User: The target is a polymerase beta nucleotidyltransferase domain-containing protein from a Nitrososphaeria archaeon, possibly one domain of it. Its sequence: MIEESRRKTKILSVHEKREIIKLLKEAFNNIDEVSLAIIHGGFIECRVFRDIDIALYLSCVPLREDVLEEVREALEKKLDIAIDIQILNYAPPRFIVKALKNGLIIVEKVPGFRGILFIHALEELNRLKRPRNIKLI
The binder is a nanobody, and this is the starting design: QVQLVETGGGLVQPGGSLRLSCTASGFSISNYLMTWYRQAPGKQRELVAVISSSGSYKNYTDSVRGRFTISRDNTKNMVYLQMNSLKPEDTAVYYCNVLGRSSWGQGTQVTVSS
Which part of the target does it face?

Reply: A mixed surface. Strands and loops supply Ser35, Cys60 and Val61, and a helical stretch supplies Phe113, Ile116, Ile119, His120 and Glu123. Nonpolar patches therefore sit beside polar groups and exposed backbone. In the starting model, the nanobody's Val2, Phe27, Tyr32 and Val98 pack on Val61, Leu99 packs on Phe113 and Ile116, and Gly100 makes a backbone hydrogen bond to Ser35. The structures are models, and every effect on binding is read from a structure prediction model's scoring of the interface, not from an experiment. Residues are numbered sequentially along each chain, not by an antibody scheme.

User: Start with CDR3. Should alanine in place of Val98 go into the affinity-maturation round?

Reply: No; it is predicted to weaken binding, so the starting design stays the running best. Val98 packs on the target's Val61. With Ala98 the model settles on no reliable pose, so there are no new contacts to read. A likely reason is that alanine offers less nonpolar surface.

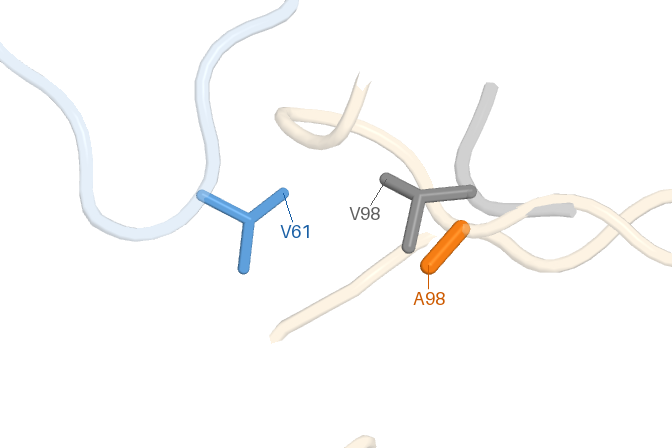
Ala98 (orange) laid over the earlier pose with Val98 (gray), near the target's Val61 (blue). The close-ups each come from a single predicted structure, whose polar contacts are dashed; only those that persist from model to model count as bonds in the text.

User: Can I order a design with two substitutions, threonine in place of Ser28 in CDR1 and glycine in place of Leu99 in CDR3, without worrying about losing binding?

Reply: Yes, binding should improve, by prediction, and this pair becomes the running best. Leu99 gives up its packing on Phe113 and Ile116, while Gly99 makes a backbone hydrogen bond to Ser35. Residue 28 has no steady contact before or after. The whole pose shifts: Val2 now packs on Cys60, Ser102 on Lys109 and Trp104 on Val110, while Phe27 and Val98 leave Val61 and the binder's Tyr57 leaves Ile119. The two substitutions came together, so neither can be credited alone.

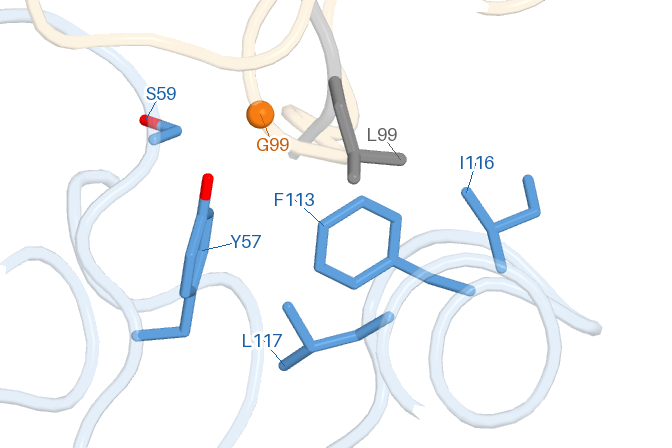
Glycine in place of Leu99, with the target's Tyr57, Ser59, Phe113, Ile116 and Leu117.

User: Would a design with isoleucine in place of Leu33, in CDR1, bind the target weaker than the running best, or stronger?

Reply: Probably neither; the two are predicted to be roughly equal, and Leu33 is kept. Leu33 packs on Ile116 and His120. Ile33 keeps both and adds Leu117. Elsewhere, the binder's Tyr57 regains Ile119, but Ser52 loses His120. The likely reason for the tie is that the two side chains are equally nonpolar and similar in size.

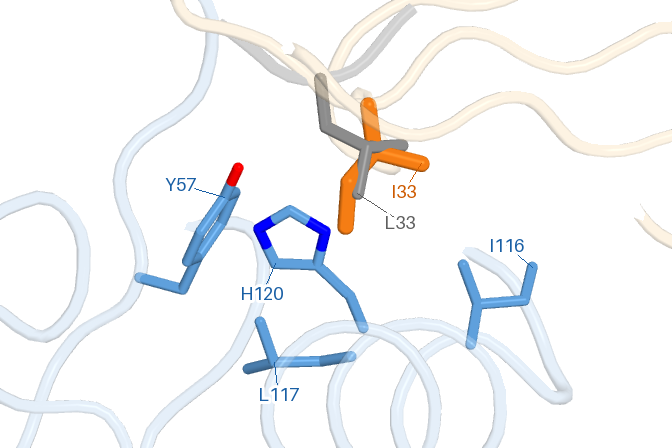
Isoleucine in place of Leu33, with the target's Tyr57, Ile116, Leu117 and His120.

User: Is it correct to say that tyrosine in place of Ser102, in CDR3, outperforms the running best in binding the target?

Reply: Incorrect; it is predicted to do far worse, and Ser102 stays. Ser102 packs on the target's Lys109, whereas the tyrosine design has no dependable pose. Tyrosine is much bulkier than serine, so crowding is a reasonable guess, though the model doesn't show it.

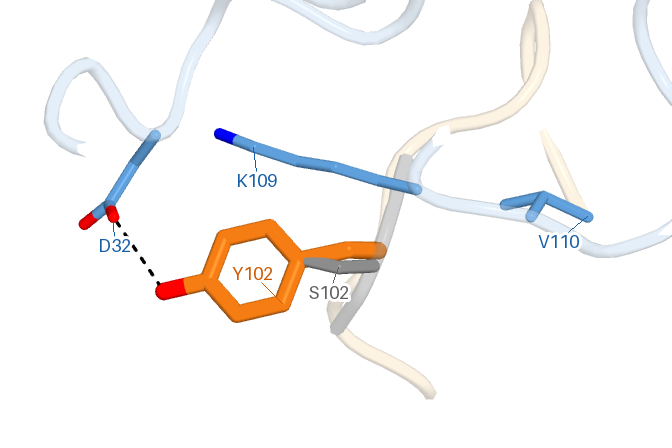
Tyrosine in place of Ser102, with the target's Asp32, Lys109 and Val110.

User: Back to residue 98. Should threonine in place of Val98 go into the affinity-maturation round?

Reply: No; it is expected to undermine binding severely, and the running best is unchanged. In this pose Val98 packs on Cys60, and with Thr98 the model finds no trustworthy placement. Threonine is close to valine in size but more polar, so the loss probably reflects a need for nonpolar character here.

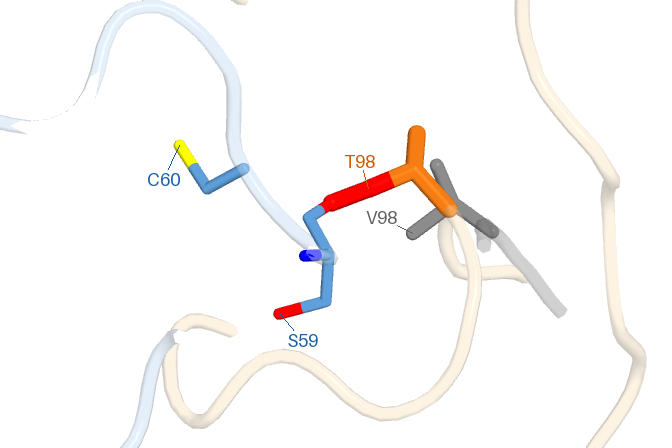
Threonine in place of Val98, with the target's Ser59 and Cys60.

User: Can I order histidine in place of Asn31, in CDR1, without worrying about losing binding?

Reply: Yes, binding should hold steady, according to the model, but with no gain the running best keeps Asn31. Asn31 has no steady contact with the target, and His31 only grazes Asn89. So slight a contact gives little reason to expect a change.

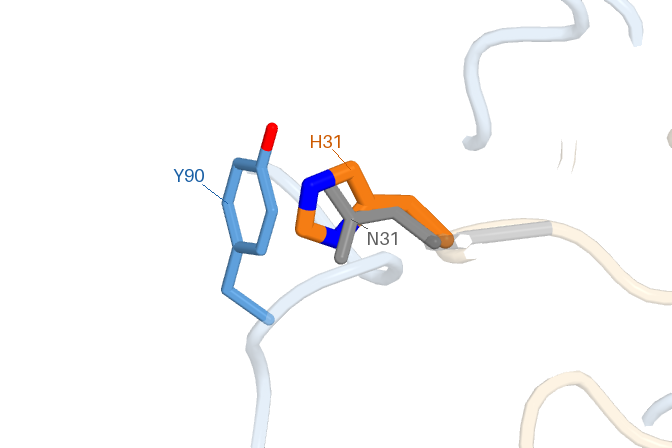
Histidine in place of Asn31, with the target's Tyr90.

User: Would histidine in place of Gly100, in CDR3, make the design a weaker binder than the running best, or a stronger one?

Reply: Weaker, most likely, and by a large predicted margin, so Gly100 remains. Gly100 makes a backbone hydrogen bond to Ser35, and no reliable pose survives with His100. Glycine has no side chain, so the added bulk may be what the site cannot take.

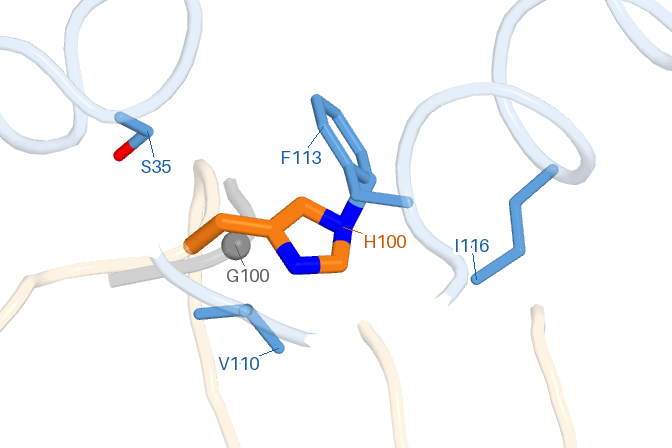
Histidine in place of Gly100, with the target's Ser35, Val110, Phe113 and Ile116.

User: Is it correct to say that isoleucine in place of Asn31 outperforms the running best?

Reply: Correct; it is predicted to bind better, and it is carried forward as the new running best. Asn31 touches nothing steadily, while Ile31 packs on the target's Tyr90. Leu33 also gains a backbone hydrogen bond to the target's Tyr57. The likely benefit is a nonpolar side chain meeting an aromatic one.

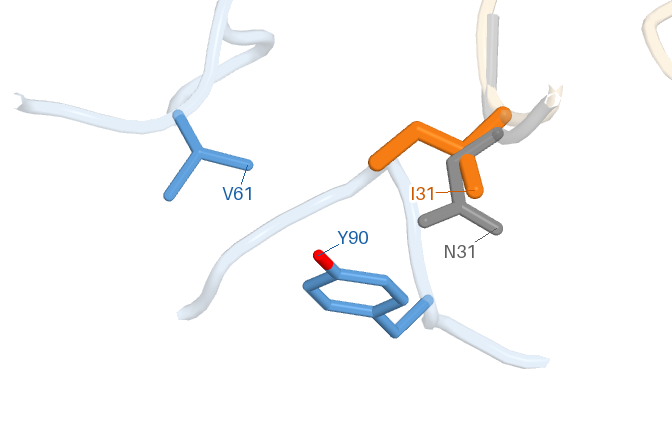
Isoleucine in place of Asn31, with the target's Val61 and Tyr90.

User: On that new background, should aspartate in place of Gly100 go into the affinity-maturation round?

Reply: No; the prediction is a large loss of binding, and Gly100 stays. Its backbone hydrogen bond to Ser35 can no longer be confirmed, because the Asp100 design has no confident placement. As with histidine, any side chain here is added bulk, and this one also brings a negative charge.

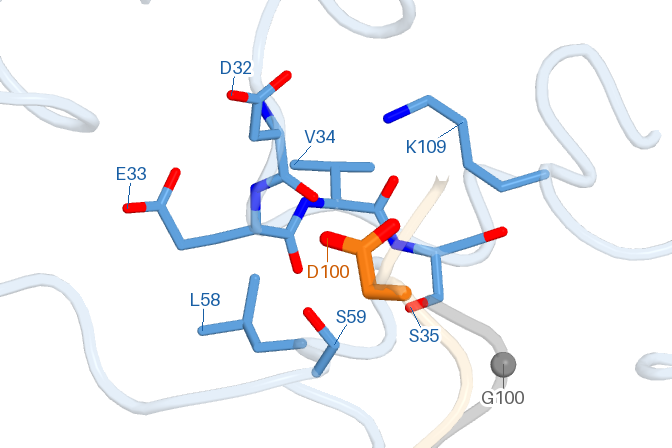
Asp100 laid over the earlier pose with Gly100, with the target's Asp32, Glu33, Val34, Ser35, Leu58, Ser59 and Lys109.

User: Can I order alanine, the smallest side chain available, in place of Gly100 without worrying about losing binding?

Reply: No, binding likely drops, again by a lot in the model's estimate, and the running best stands. The contact at stake is the same backbone hydrogen bond to Ser35, and Ala100 yields no dependable pose. Since alanine adds only a methyl group, even slight bulk seems to be too much.

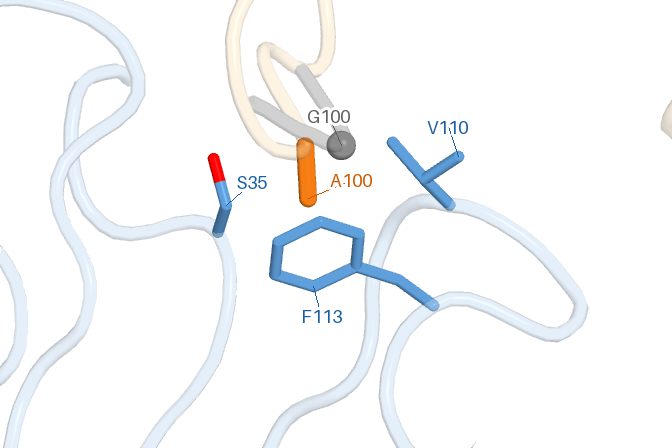
Alanine in place of Gly100, with the target's Ser35, Val110 and Phe113.

User: Now that Ile31 is in place, would tyrosine in place of Ser102 bind weaker than the running best, or stronger?

Reply: Weaker, most likely, and far weaker by prediction, just as on the earlier background. Ser102 still packs on Lys109 in the running best, which is retained, and Tyr102 again leaves the model without a settled pose. The same inference holds: tyrosine is probably too large here.

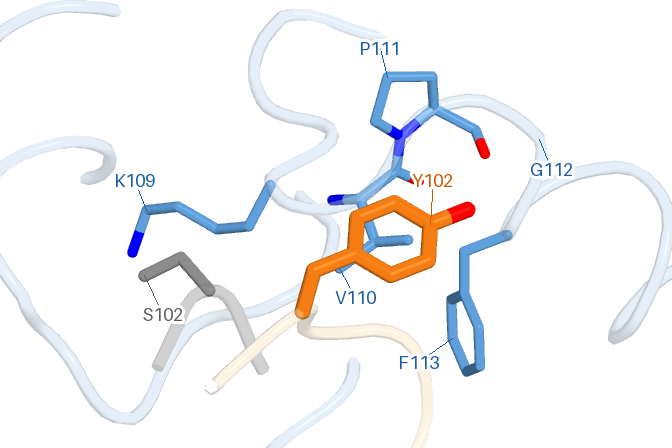
Tyr102 laid over the earlier pose with Ser102, with the target's Lys109, Val110, Pro111, Gly112 and Phe113.

User: Is it correct to say that asparagine in place of Gly100 outperforms the running best?

Reply: Incorrect; it is predicted to fall far short, and Gly100 is kept. Asn100 is uncharged and polar, yet the model cannot place this design confidently either, so the backbone hydrogen bond to Ser35 is not seen. Bulk remains the simplest explanation that fits all the substitutions tried here.

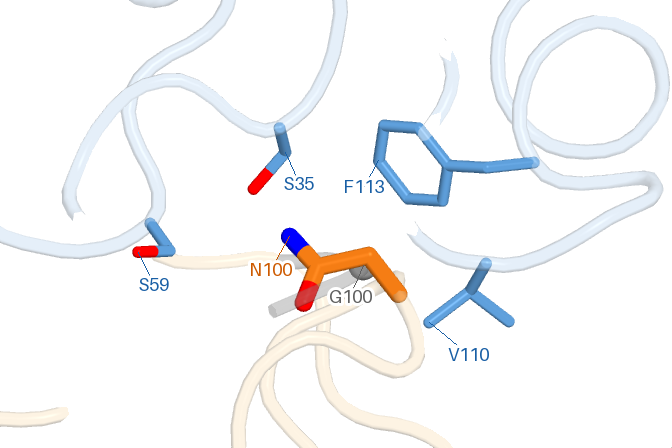
Asn100 laid over the earlier pose with Gly100, with the target's Ser35, Ser59, Val110 and Phe113.

User: Moving to CDR2, should tyrosine in place of Ser52 go into the affinity-maturation round?

Reply: No; it is expected to undermine binding badly, so Ser52 stays. The local contacts alone would not suggest this. Ser52 packs on His120; Tyr52 does too, and its side chain adds a hydrogen bond to the backbone of Ile116. Phe27 and Val98 also gain packing on Cys60. But Ile31 loses Tyr90, and Leu33 loses both His120 and its backbone hydrogen bond to the target's Tyr57. Those CDR1 losses may outweigh the gains.

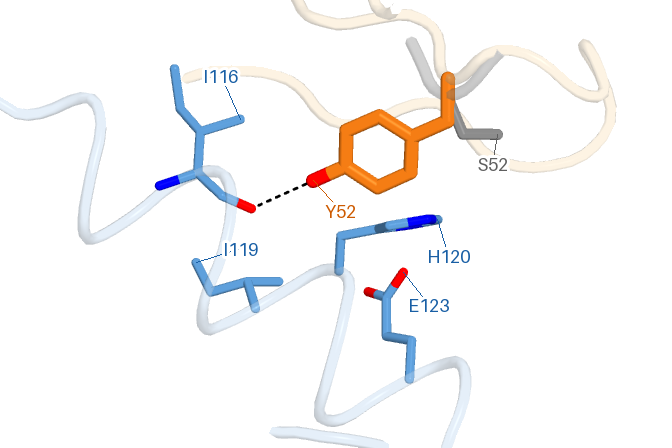
Tyrosine in place of Ser52, with the target's Ile116, Ile119, His120 and Glu123.

User: Can I order the smaller change, threonine in place of Ser52, without worrying about losing binding?

Reply: No, binding likely drops, and the predicted fall is large; the running best is unchanged. Ser52's packing on His120 has no readable counterpart, because the Thr52 design lacks a confident pose. Threonine is only slightly bigger than serine and also carries a hydroxyl, so the contacts don't explain so large an effect.

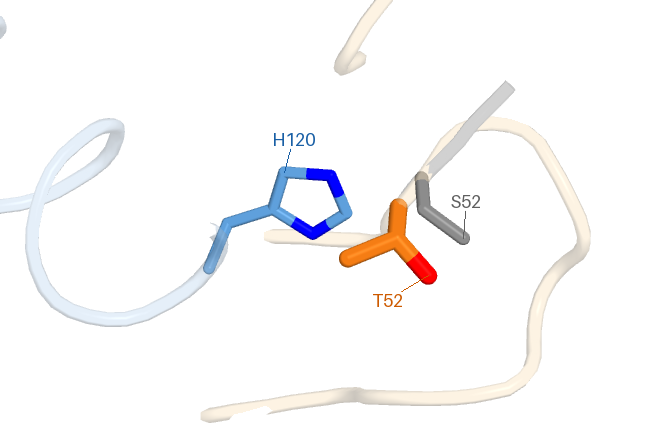
Threonine in place of Ser52, with the target's His120.

User: Would asparagine in place of Leu33 bind weaker than the running best, or stronger?

Reply: Weaker, most likely, with a large predicted loss, so Leu33 stays. Leu33 packs on Phe113, Leu117 and His120 and makes a backbone hydrogen bond to the target's Tyr57. With Asn33 no reliable pose emerges. Asparagine is similar in size but polar, a probable mismatch for this largely nonpolar pocket, where isoleucine was tolerated.

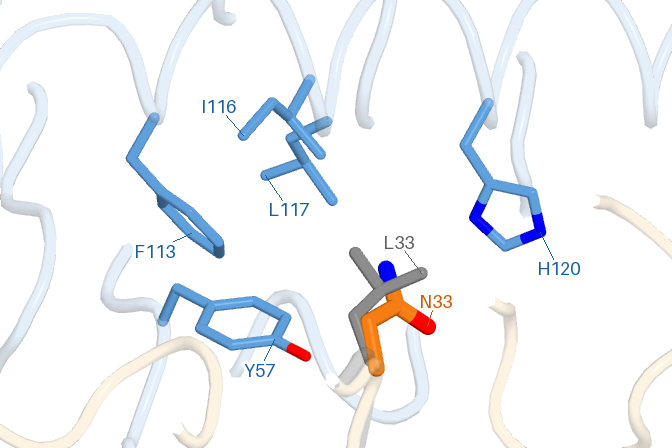
Asn33 laid over the earlier pose with Leu33, with the target's Tyr57, Phe113, Ile116, Leu117 and His120.

User: Is it correct to say that serine in place of Tyr32, in CDR1, outperforms the running best?

Reply: Correct; it is predicted to do far better, and it becomes the running best. Tyr32 packs on Ser59 and Cys60, and its side chain hydrogen-bonds to the backbone of Val61. Ser32 packs on the target's Tyr57 and Ser59, and its side chain hydrogen-bonds to the backbone of Ser59. Around it, Phe27 and Ile31 gain packing on Cys60, and Thr28 forms a backbone-to-backbone hydrogen bond with Val61; only Val2's packing on Cys60 is lost. Perhaps the smaller side chain makes room for its CDR1 neighbors.

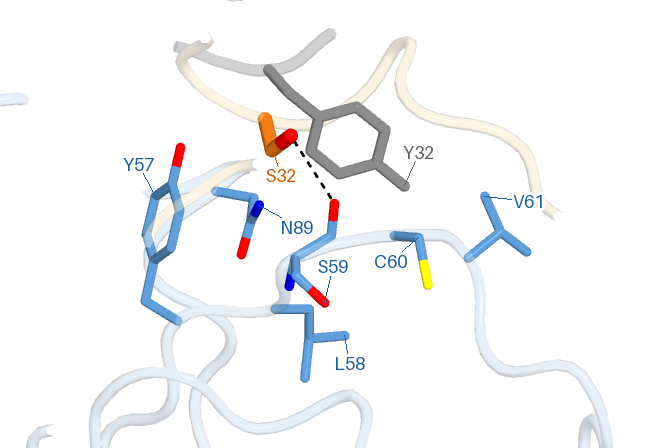
Serine in place of Tyr32, with the target's Tyr57, Leu58, Ser59, Cys60, Val61 and Asn89.

User: Which design is best overall?

Reply: That last one, carrying Thr28, Ile31, Ser32 and Gly99. It is predicted to bind far better than the starting design, with a confidently modelled interface, though whether it really binds is unknown. Its sequence: QVQLVETGGGLVQPGGSLRLSCTASGFTISISLMTWYRQAPGKQRELVAVISSSGSYKNYTDSVRGRFTISRDNTKNMVYLQMNSLKPEDTAVYYCNVGGRSSWGQGTQVTVSS

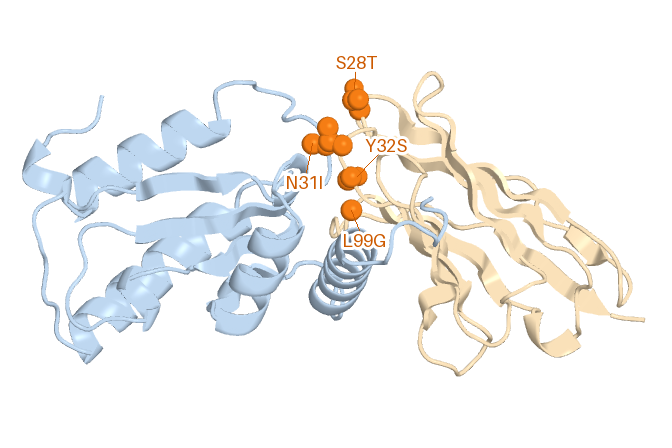
The whole final complex, target in pale blue and binder in pale orange, with the side chains that differ from the start as orange spheres.

User: So what does this target want from a binder?

Reply: The predictions favor a CDR1 that is nonpolar at two positions and small at a third. Residue 33 needs a nonpolar side chain against Phe113, Leu117 and His120: leucine and isoleucine score alike, and asparagine fails. Residue 31 gains from isoleucine, which reaches Cys60, Val61 and Tyr90, while histidine adds nothing. Residue 32 favors small, polar serine over tyrosine.

In CDR3, keep valine at 98, since both smaller alanine and more polar threonine lose. Keep glycine at 100, beside Ser35, because all four side chains tried there are predicted to cost a great deal. Gly99 also bonds to Ser35 through its backbone, but it arrived together with Thr28, so its own share is unknown. Keep serine at 102 near Lys109, and avoid tyrosine there. In CDR2, keep serine at 52 against His120; tyrosine and threonine both lose heavily, for reasons that are less clear.

Overall, the predictions favor nonpolar contacts at 31, 33 and 98, small residues at 32, 52, 100 and 102, and caution about adding bulk, even where it brings a new hydrogen bond.